# Reading a minibinder interface on an excisionase-family DNA-binding protein

Let's begin with an arginine. It stood on one of the target's helices, near a proline and a leucine, offering a positive charge right beside a nonpolar surface. The target was an excisionase-family DNA binding domain protein from Actinomycetes, and its partner was an 82-residue minibinder.

Target sequence: MPRFLTLADVAEILNVNAPQVRALLRSGELRGIQVGGKGMWRVEDVELEAYIQRMYELADERHGSPREG

Starting binder: SNHRRAFDNLIAQLERAHQNGADDEALQELADQLVVAYRRGKGRFSDEQREIYRLFREYERTGDLEEVMRLYRELRRRARAR

Predicted complex (target, then binder):
């Protein structure tokens, strides 16, 4: 996997559509950079991993269930 | 397959959007969708569709849509001439 992913790469990895990834990038929820004069999106591999980790943490908070056994 | 039709539909949409002067962001969105549609088809594409995919992968790399559209139109002309 290259160090910097395209928007289409991210869509494939997360199994979502390209417009959804673009929305995440525009909101800043997924950290990315725009390169070149046309502002083509790139996402560093470690930033995608960090996003995934934050989403797991958010899911745990939303469900709020204590792990009481 | 559904993926081949989706890919071809996106090509038509991108071509229309380009002709109508859509902004860079709208064109980038359609190109990103094109690339995703190709990858989800998992190799079930014609040689011509694969060549088109490579052109729009190059667009993702460079941002130079005018060059890509010129090459795309030339590809289409050669295909029709056969």
């Amino acid at each position: 996997m290259p160090r910097f992913l395209t928007l289409a790469d991210v869509a494939e990895i997360l199994n979502v559509n390209a417009p959804q990834v673009r929305a995440l990038l525009r909101s800043g929820e997924l950290r990315g950079i725009q390169v070149g004069g046309k502002g083509m999106w790139r996402v560093e591999d470690v930033e995608l991993e960090a996003y995934i980790q934050r989403m797991y943490e958010l899911a745990d908070e939303r469900h709020g269930s204590p792990r009481e056994g | 397959s559904n993926h081949r039709r989706a890919f071809d539909n996106l090509i038509a949409q991108l071509e229309r959007a380009h002709q109508n002067g859509a902004d860079d962001e709208a064109l980038q969105e359609l190109a990103d969708q094109l690339v995703v549609a190709y990858r989800r088809g998992k190799g079930r594409f014609s040689d011509e569709q694969r060549e088109i995919y490579r052109l729009f992968r190059e667009y993702e790399r460079t941002g130079d849509l005018e060059e890509v559209m010129r090459l795309y139109r030339e590809l289409r002309r050669r295909a029709r001439a056969r």

The structures were modelled and nothing was measured, so take every effect on binding as a prediction.

That arginine was target R22, and at the start it formed salt bridges with binder E29 and D32. Their helix, the binder's second, also lay across target L7, A8, P19 and M40 and reached the acidic D9 and E12, while helix 3 met target R42. Each mutant was built on, and compared with, the best design so far, which I'll call the template.

## 1. V35L

Binder V35, on helix 2, rested against target A8. With the longer leucine in its place, predicted affinity increased, and this mutant became the template.

The leucine itself only grazed A8. However, binder R39 gained packing and a hydrogen bond to the A8 backbone, and binder Y59 settled against target M40. The benefit may have come from how these neighbours were seated.

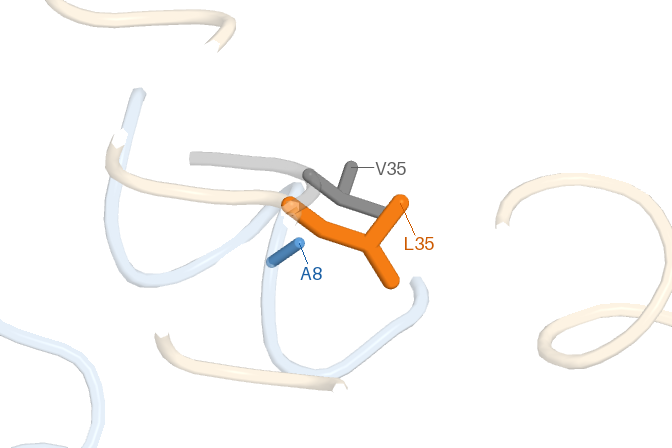
V35L beside target A8, with the old side chain in gray, the new one in orange and the target in blue. Here and below, any dashes link polar atoms that lie close in one sampled model; the text counts only contacts that most of the models share.

## 2. D32A

Binder D32, in the middle of helix 2, touched target L7 and paired with R22. Trimming it to alanine was expected to enhance affinity, and the substitution was kept.

A32 lay against both L7 and A8. Binder E25 took up a salt bridge with R22 and a hydrogen bond to target W41, and binder Q28 reached L7, although some contacts with target K38 and R26 were lost. A methyl group probably suited this nonpolar patch better than a carboxylate, which is costly to strip of water.

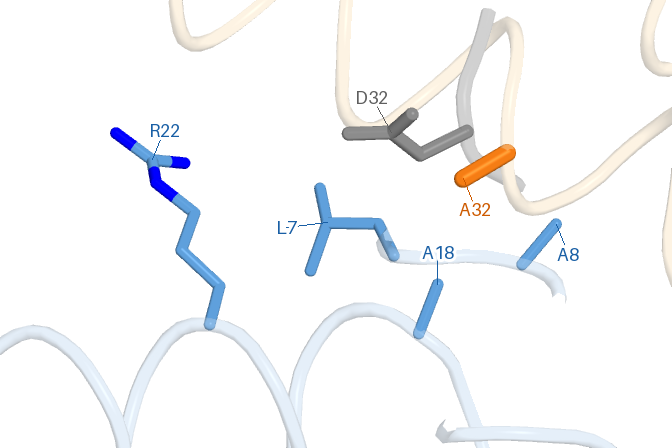
D32A with target L7, A8, A18 and R22.

## 3. E29R

Binder E29, on helix 2, lay against target P19 and formed a salt bridge with R22. When arginine reversed its charge, computed binding went down sharply, and the template stood.

The mutant could not be placed reliably on the target. The likely trouble was that an attraction to R22 had become a repulsion.

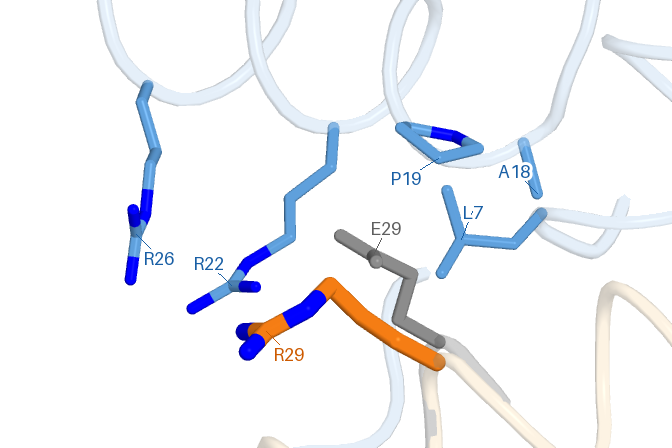
E29R overlaid on the template's pose, near target P19, R22 and R26.

## 4. A32D, Q33M, R40K and R76K

On binder helix 2, A32 touched target L7 and A8, Q33 touched P19, and R40 hydrogen-bonded to the V16 backbone. Binder R76, on helix 4, had no lasting contact. With all four replaced, predicted affinity decreased, and the set was dropped.

D32 regained the R22 salt bridge but left A8, M33 stayed on P19, K40 only brushed V16 and N17, and K76 remained unengaged. The loss fitted the earlier preference for alanine at 32, though the lysine at 40 could also have contributed.

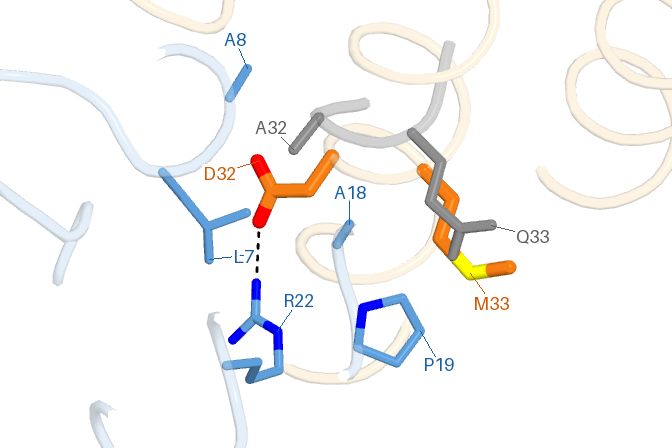
A32D and Q33M with target L7, A8, P19 and R22.

## 5. Q33I

Here binder Q33, which leaned on target P19, became isoleucine. Computed binding was essentially unchanged, so the template kept its glutamine.

Isoleucine leaned on the same proline. Apparently either side chain could cover that ring, and extra hydrophobicity added little.

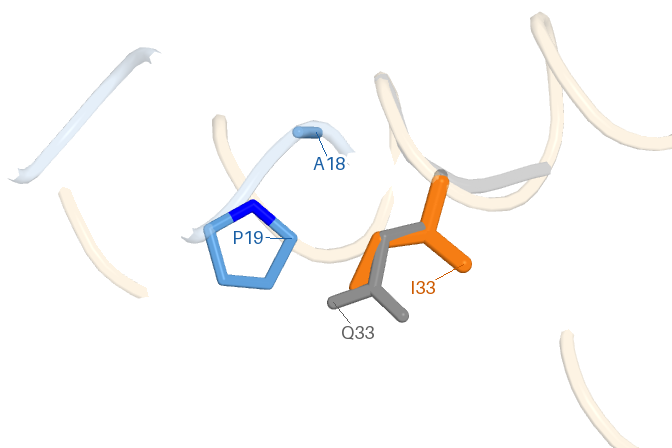
Q33I beside target A18 and P19.

## 6. R61E

Binder R61, on helix 3, used its backbone to hydrogen-bond with target R42. A switch to glutamate left predicted affinity about level and was not carried forward.

The hydrogen bond persisted, and binder D24 picked up a contact with target K38. A bond made by the main chain can survive a charge reversal, which probably explained the tolerance.

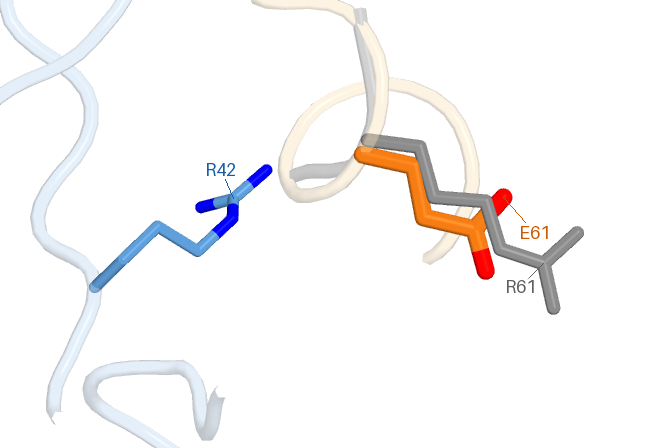
R61E beside target R42.

## 7. D24H, R39L, R40M and E60L

Binder D24 skimmed target K38, R39 paired with D9 and E12, and R40 bonded to the V16 backbone. On helix 3, binder E60 hydrogen-bonded to target T6, the A8 backbone and, through its own backbone, R42. Together the substitutions were expected to reduce affinity greatly, and none was kept.

No dependable model of the complex emerged. Leucine and methionine could not have reproduced those polar side-chain interactions, a plausible cause, but no single substitution could be blamed.

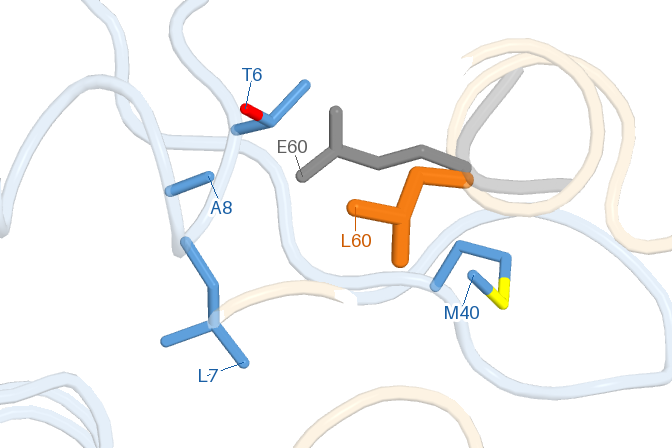
E60L overlaid on the template's pose, near target T6, L7, A8 and M40.

## 8. Q28D

Binder Q28, on helix 2, nestled against target L7 and M40 and hydrogen-bonded to the backbones of G39 and W41. With aspartate there, predicted affinity decreased steeply, and glutamine stayed.

D28 touched G39 and M40 but made neither hydrogen bond, and binder E60 lost its bond to the A8 backbone. Aspartate is shorter and lacks the amide's hydrogen-bond donor, so it probably could not satisfy this stretch of target backbone.

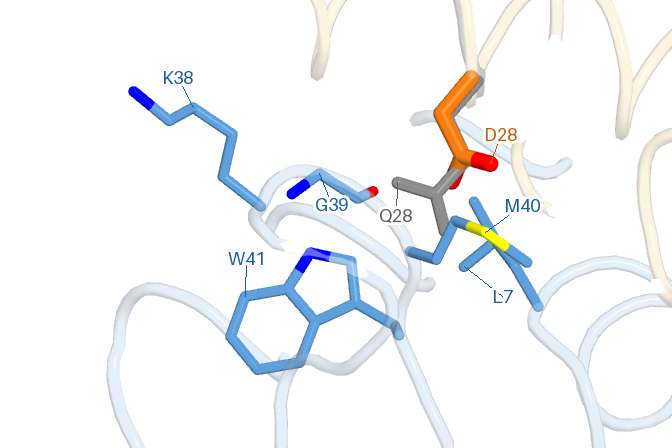
Q28D with target L7, G39, M40 and W41.

## 9. V36R

Binder V36, on helix 2, sat against target A8. Substituting arginine sent computed binding far down, leaving the template as it was.

The modelling gave no trustworthy arrangement from which to read contacts. My inference is that a long, charged side chain did not fit where a compact valine had met a small alanine.

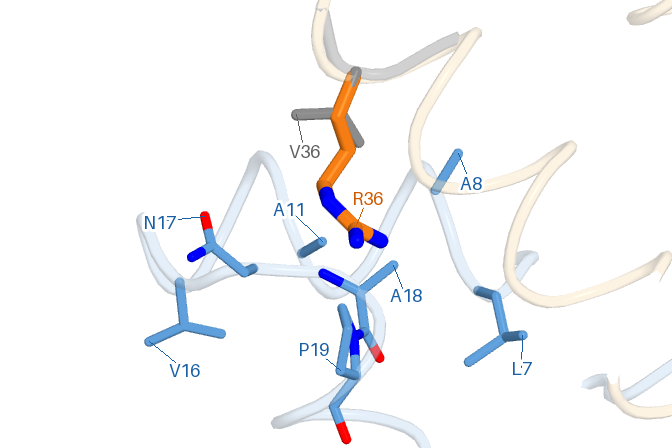
V36R overlaid on the template's pose, near target A8, A11, V16 and N17.

## 10. A32Y, V36W, R40K and G63W

Binder A32 touched target L7 and A8, V36 touched A8, and R40 bonded to the V16 backbone. G63, in a binder loop, lay at the fringe of target K38 and M40. This combination was expected to reduce affinity severely and was set aside.

Its position on the target was uncertain. Large aromatic rings at 32 and 36 may have held the helix off the surface, although their effects could not be separated from the others.

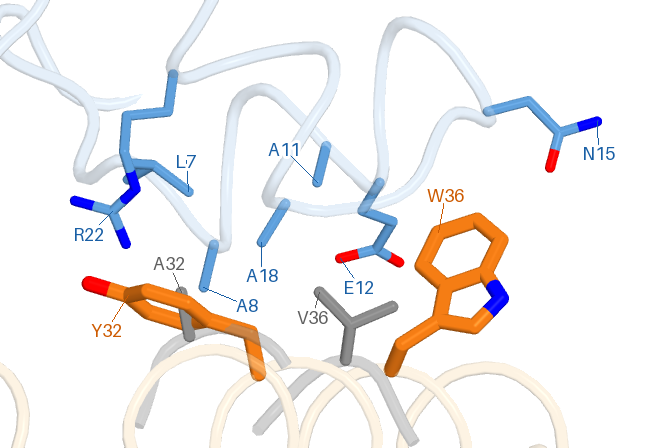
A32Y and V36W with target L7, A8, A11, E12 and R22.

## 11. R40V

Binder R40, whose hydrogen bond reached the backbone of target V16, was now changed alone, to valine. Predicted affinity decreased by a wide margin, and arginine was retained.

V40 made no lasting contact with the target. The position seemed to need reach and a hydrogen-bond donor, and valine's side chain offered neither.

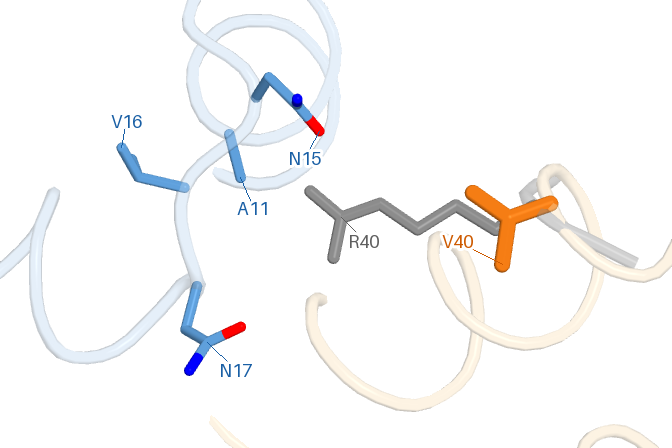
R40V with target A11, N15, V16 and N17.

## 12. A6R, E29D, Q33M and K42R

Binder A6, on helix 1, and K42, in a loop, had no regular target partners. Binder E29 engaged target P19 and R22, and Q33 touched P19. With these substitutions, computed binding went up, and all four entered the template.

D29 kept the salt bridge and packing while adding target A18. M33 covered P19, R6 just reached target N17, and binder R42 stayed free. Binder Q28 traded L7 and G39 for hydrogen bonds to R22 and the K38 backbone, V36 gained target E12, and E25 let go of W41. The shorter acid may have allowed a snugger fit, but the credit belonged to the group.

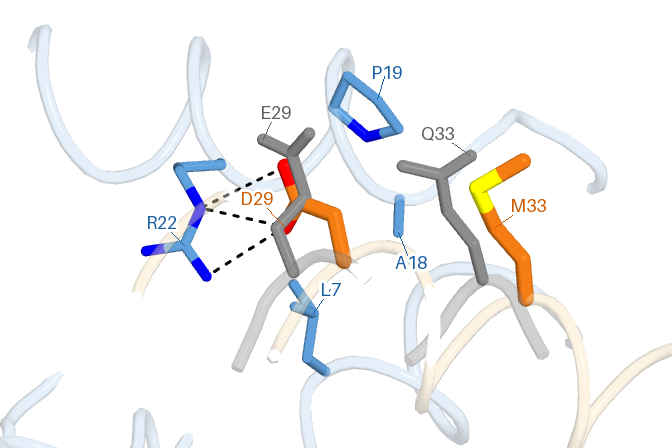
E29D and Q33M with target L7, A18, P19 and R22.

## 13. E51D

Binder E51, on helix 3, had no persistent contact with the target. Shortening it to aspartate made no appreciable difference to predicted affinity, and the template was unchanged.

D51 was equally uninvolved, so this conservative swap presumably had little to disturb.

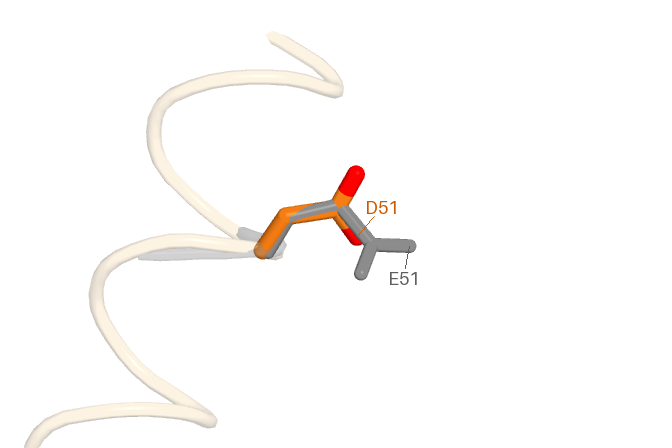
E51D, with no target residue close enough to be drawn.

## 14. E25R, Q28H, Y59F and E60L

Binder E25 paired with target R22 and R26, while Q28 engaged R22, K38 and M40. On helix 3, binder Y59 touched M40, and E60 bonded to T6, A8 and R42. Changing all four drove computed binding down heavily, and the mutant was discarded.

No reliable placement was found. Arginine at 25 would have faced like charges, and leucine at 60 could not make side-chain hydrogen bonds. Either might have mattered, as might the other substitutions.

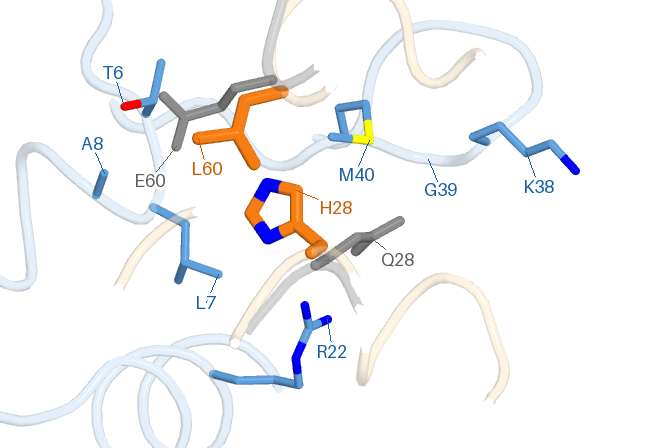
E60L and Q28H overlaid on the template's pose, near target T6, A8, R22, K38 and M40.

## 15. V36E

In this template, binder V36 rested on target A8 and E12. Glutamate in its place was expected to reduce affinity strongly, so valine remained.

E36 made only glancing contact with target A11, V16 and N17, and binder R40 lost a hydrogen bond to the E12 backbone. Since both charges had now fared poorly here, the loss of compact nonpolar packing was the simplest explanation.

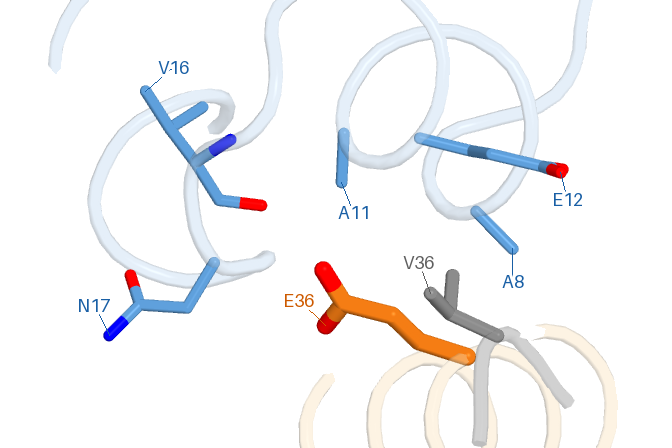
V36E with target A8, A11, E12, V16 and N17.

## 16. N2R

Binder N2, in the N-terminal loop, had no stable target partner. With arginine there, computed binding held about steady, and the substitution was not adopted.

R2 found no partner either, suggesting that the added charge was too remote to matter.

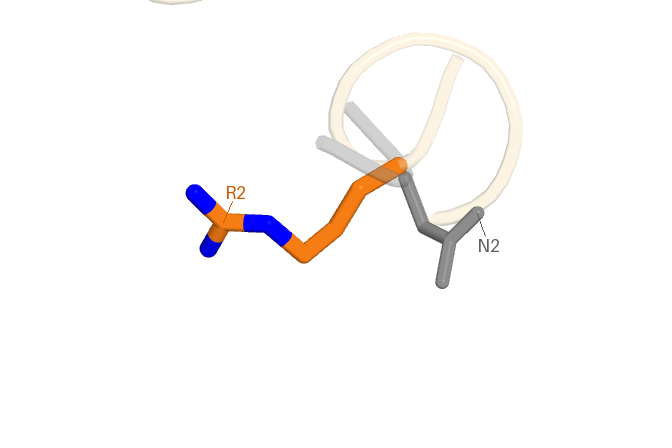
N2R, with no target residue near enough to appear.

## 17. E60R

Binder E60 hydrogen-bonded to target T6 and the A8 backbone, while its main chain bonded to R42. When it alone became arginine, predicted affinity decreased drastically, and the template kept glutamate.

The complex could not be modelled with confidence. A carboxylate can accept hydrogen bonds from a threonine and from exposed backbone amides at the start of a helix. Arginine, a donor, probably could not fill that role.

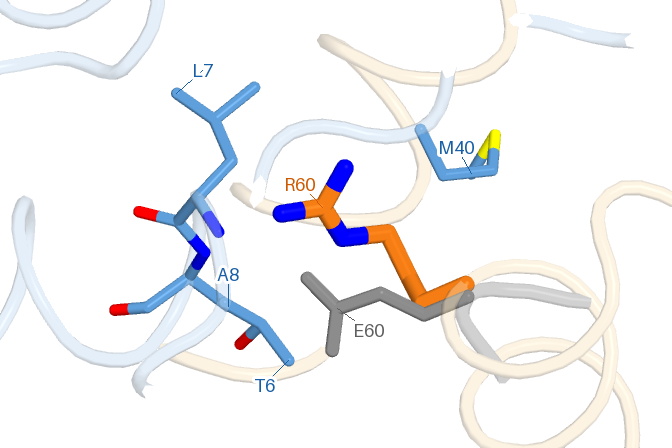
E60R overlaid on the template's pose, near target T6, L7, A8 and M40.

## 18. R16A, Q28Y, E51D and L55A

Binder Q28 touched target M40 and bonded to R22 and the K38 backbone. Binder R16, on helix 1, and E51 and L55, on helix 3, made no sustained target contact. Computed binding went down markedly for this mutant, and it was not kept.

Y28 lay against L7 and M40 without the hydrogen bonds, and the other new residues stayed off the target. Binder A32 lost L7, Y59 lost M40, and R61 lost its bond to R42. The bulky tyrosine may have shifted the interface, though L55A could also have loosened the binder's own fold.

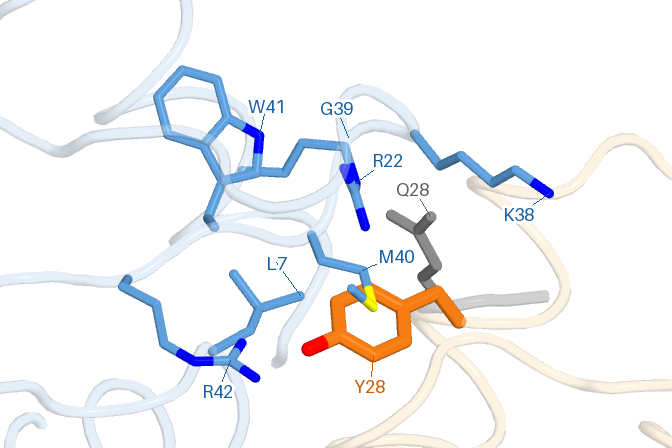
Q28Y with target L7, R22, K38, M40 and R42.

## What this target wants from a binder

The best design was mutant 12, carrying A6R, E29D, D32A, Q33M, V35L and K42R. Its predicted affinity was far above that of the start, and its interface was modelled with confidence.

Final binder: SNHRRRFDNLIAQLERAHQNGADDEALQDLAAMLLVAYRRGRGRFSDEQREIYRLFREYERTGDLEEVMRLYRELRRRARAR

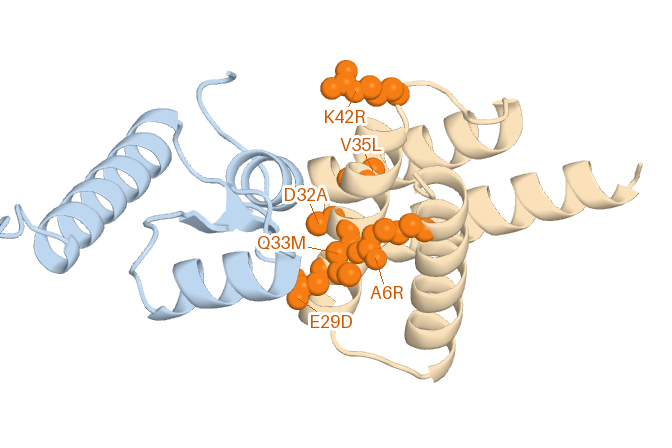
The whole final complex, with the target in pale blue, the binder in pale orange and side chains that differ from the start as orange spheres.

The predictions favored a binder helix with a nonpolar middle and charged ends. At one end, the acids E25 and D29 faced target R22, with E25 also reaching R26. Beside them, glutamine at 28 combined packing on target M40 with hydrogen bonding. In the middle, a small A32, a leucine at 35 and a compact V36 covered the patch around target L7 and A8. At the other end, binder R39 paired with target D9 and E12, and the long R40 reached N15 and the E12 backbone. From helix 3, Y59 met target M40, and E60 supplied an acceptor for T6 and the A8 backbone.

Binder positions 2, 33, 51 and 61 tolerated the single substitutions tried. The predictions argued against arginine at 29 or 60, either charge at 36, aspartate at 28 or 32, and a short nonpolar residue at 40. Aromatic bulk at 28, 32 and 36 also looked unfavorable, although it was tested only in combinations.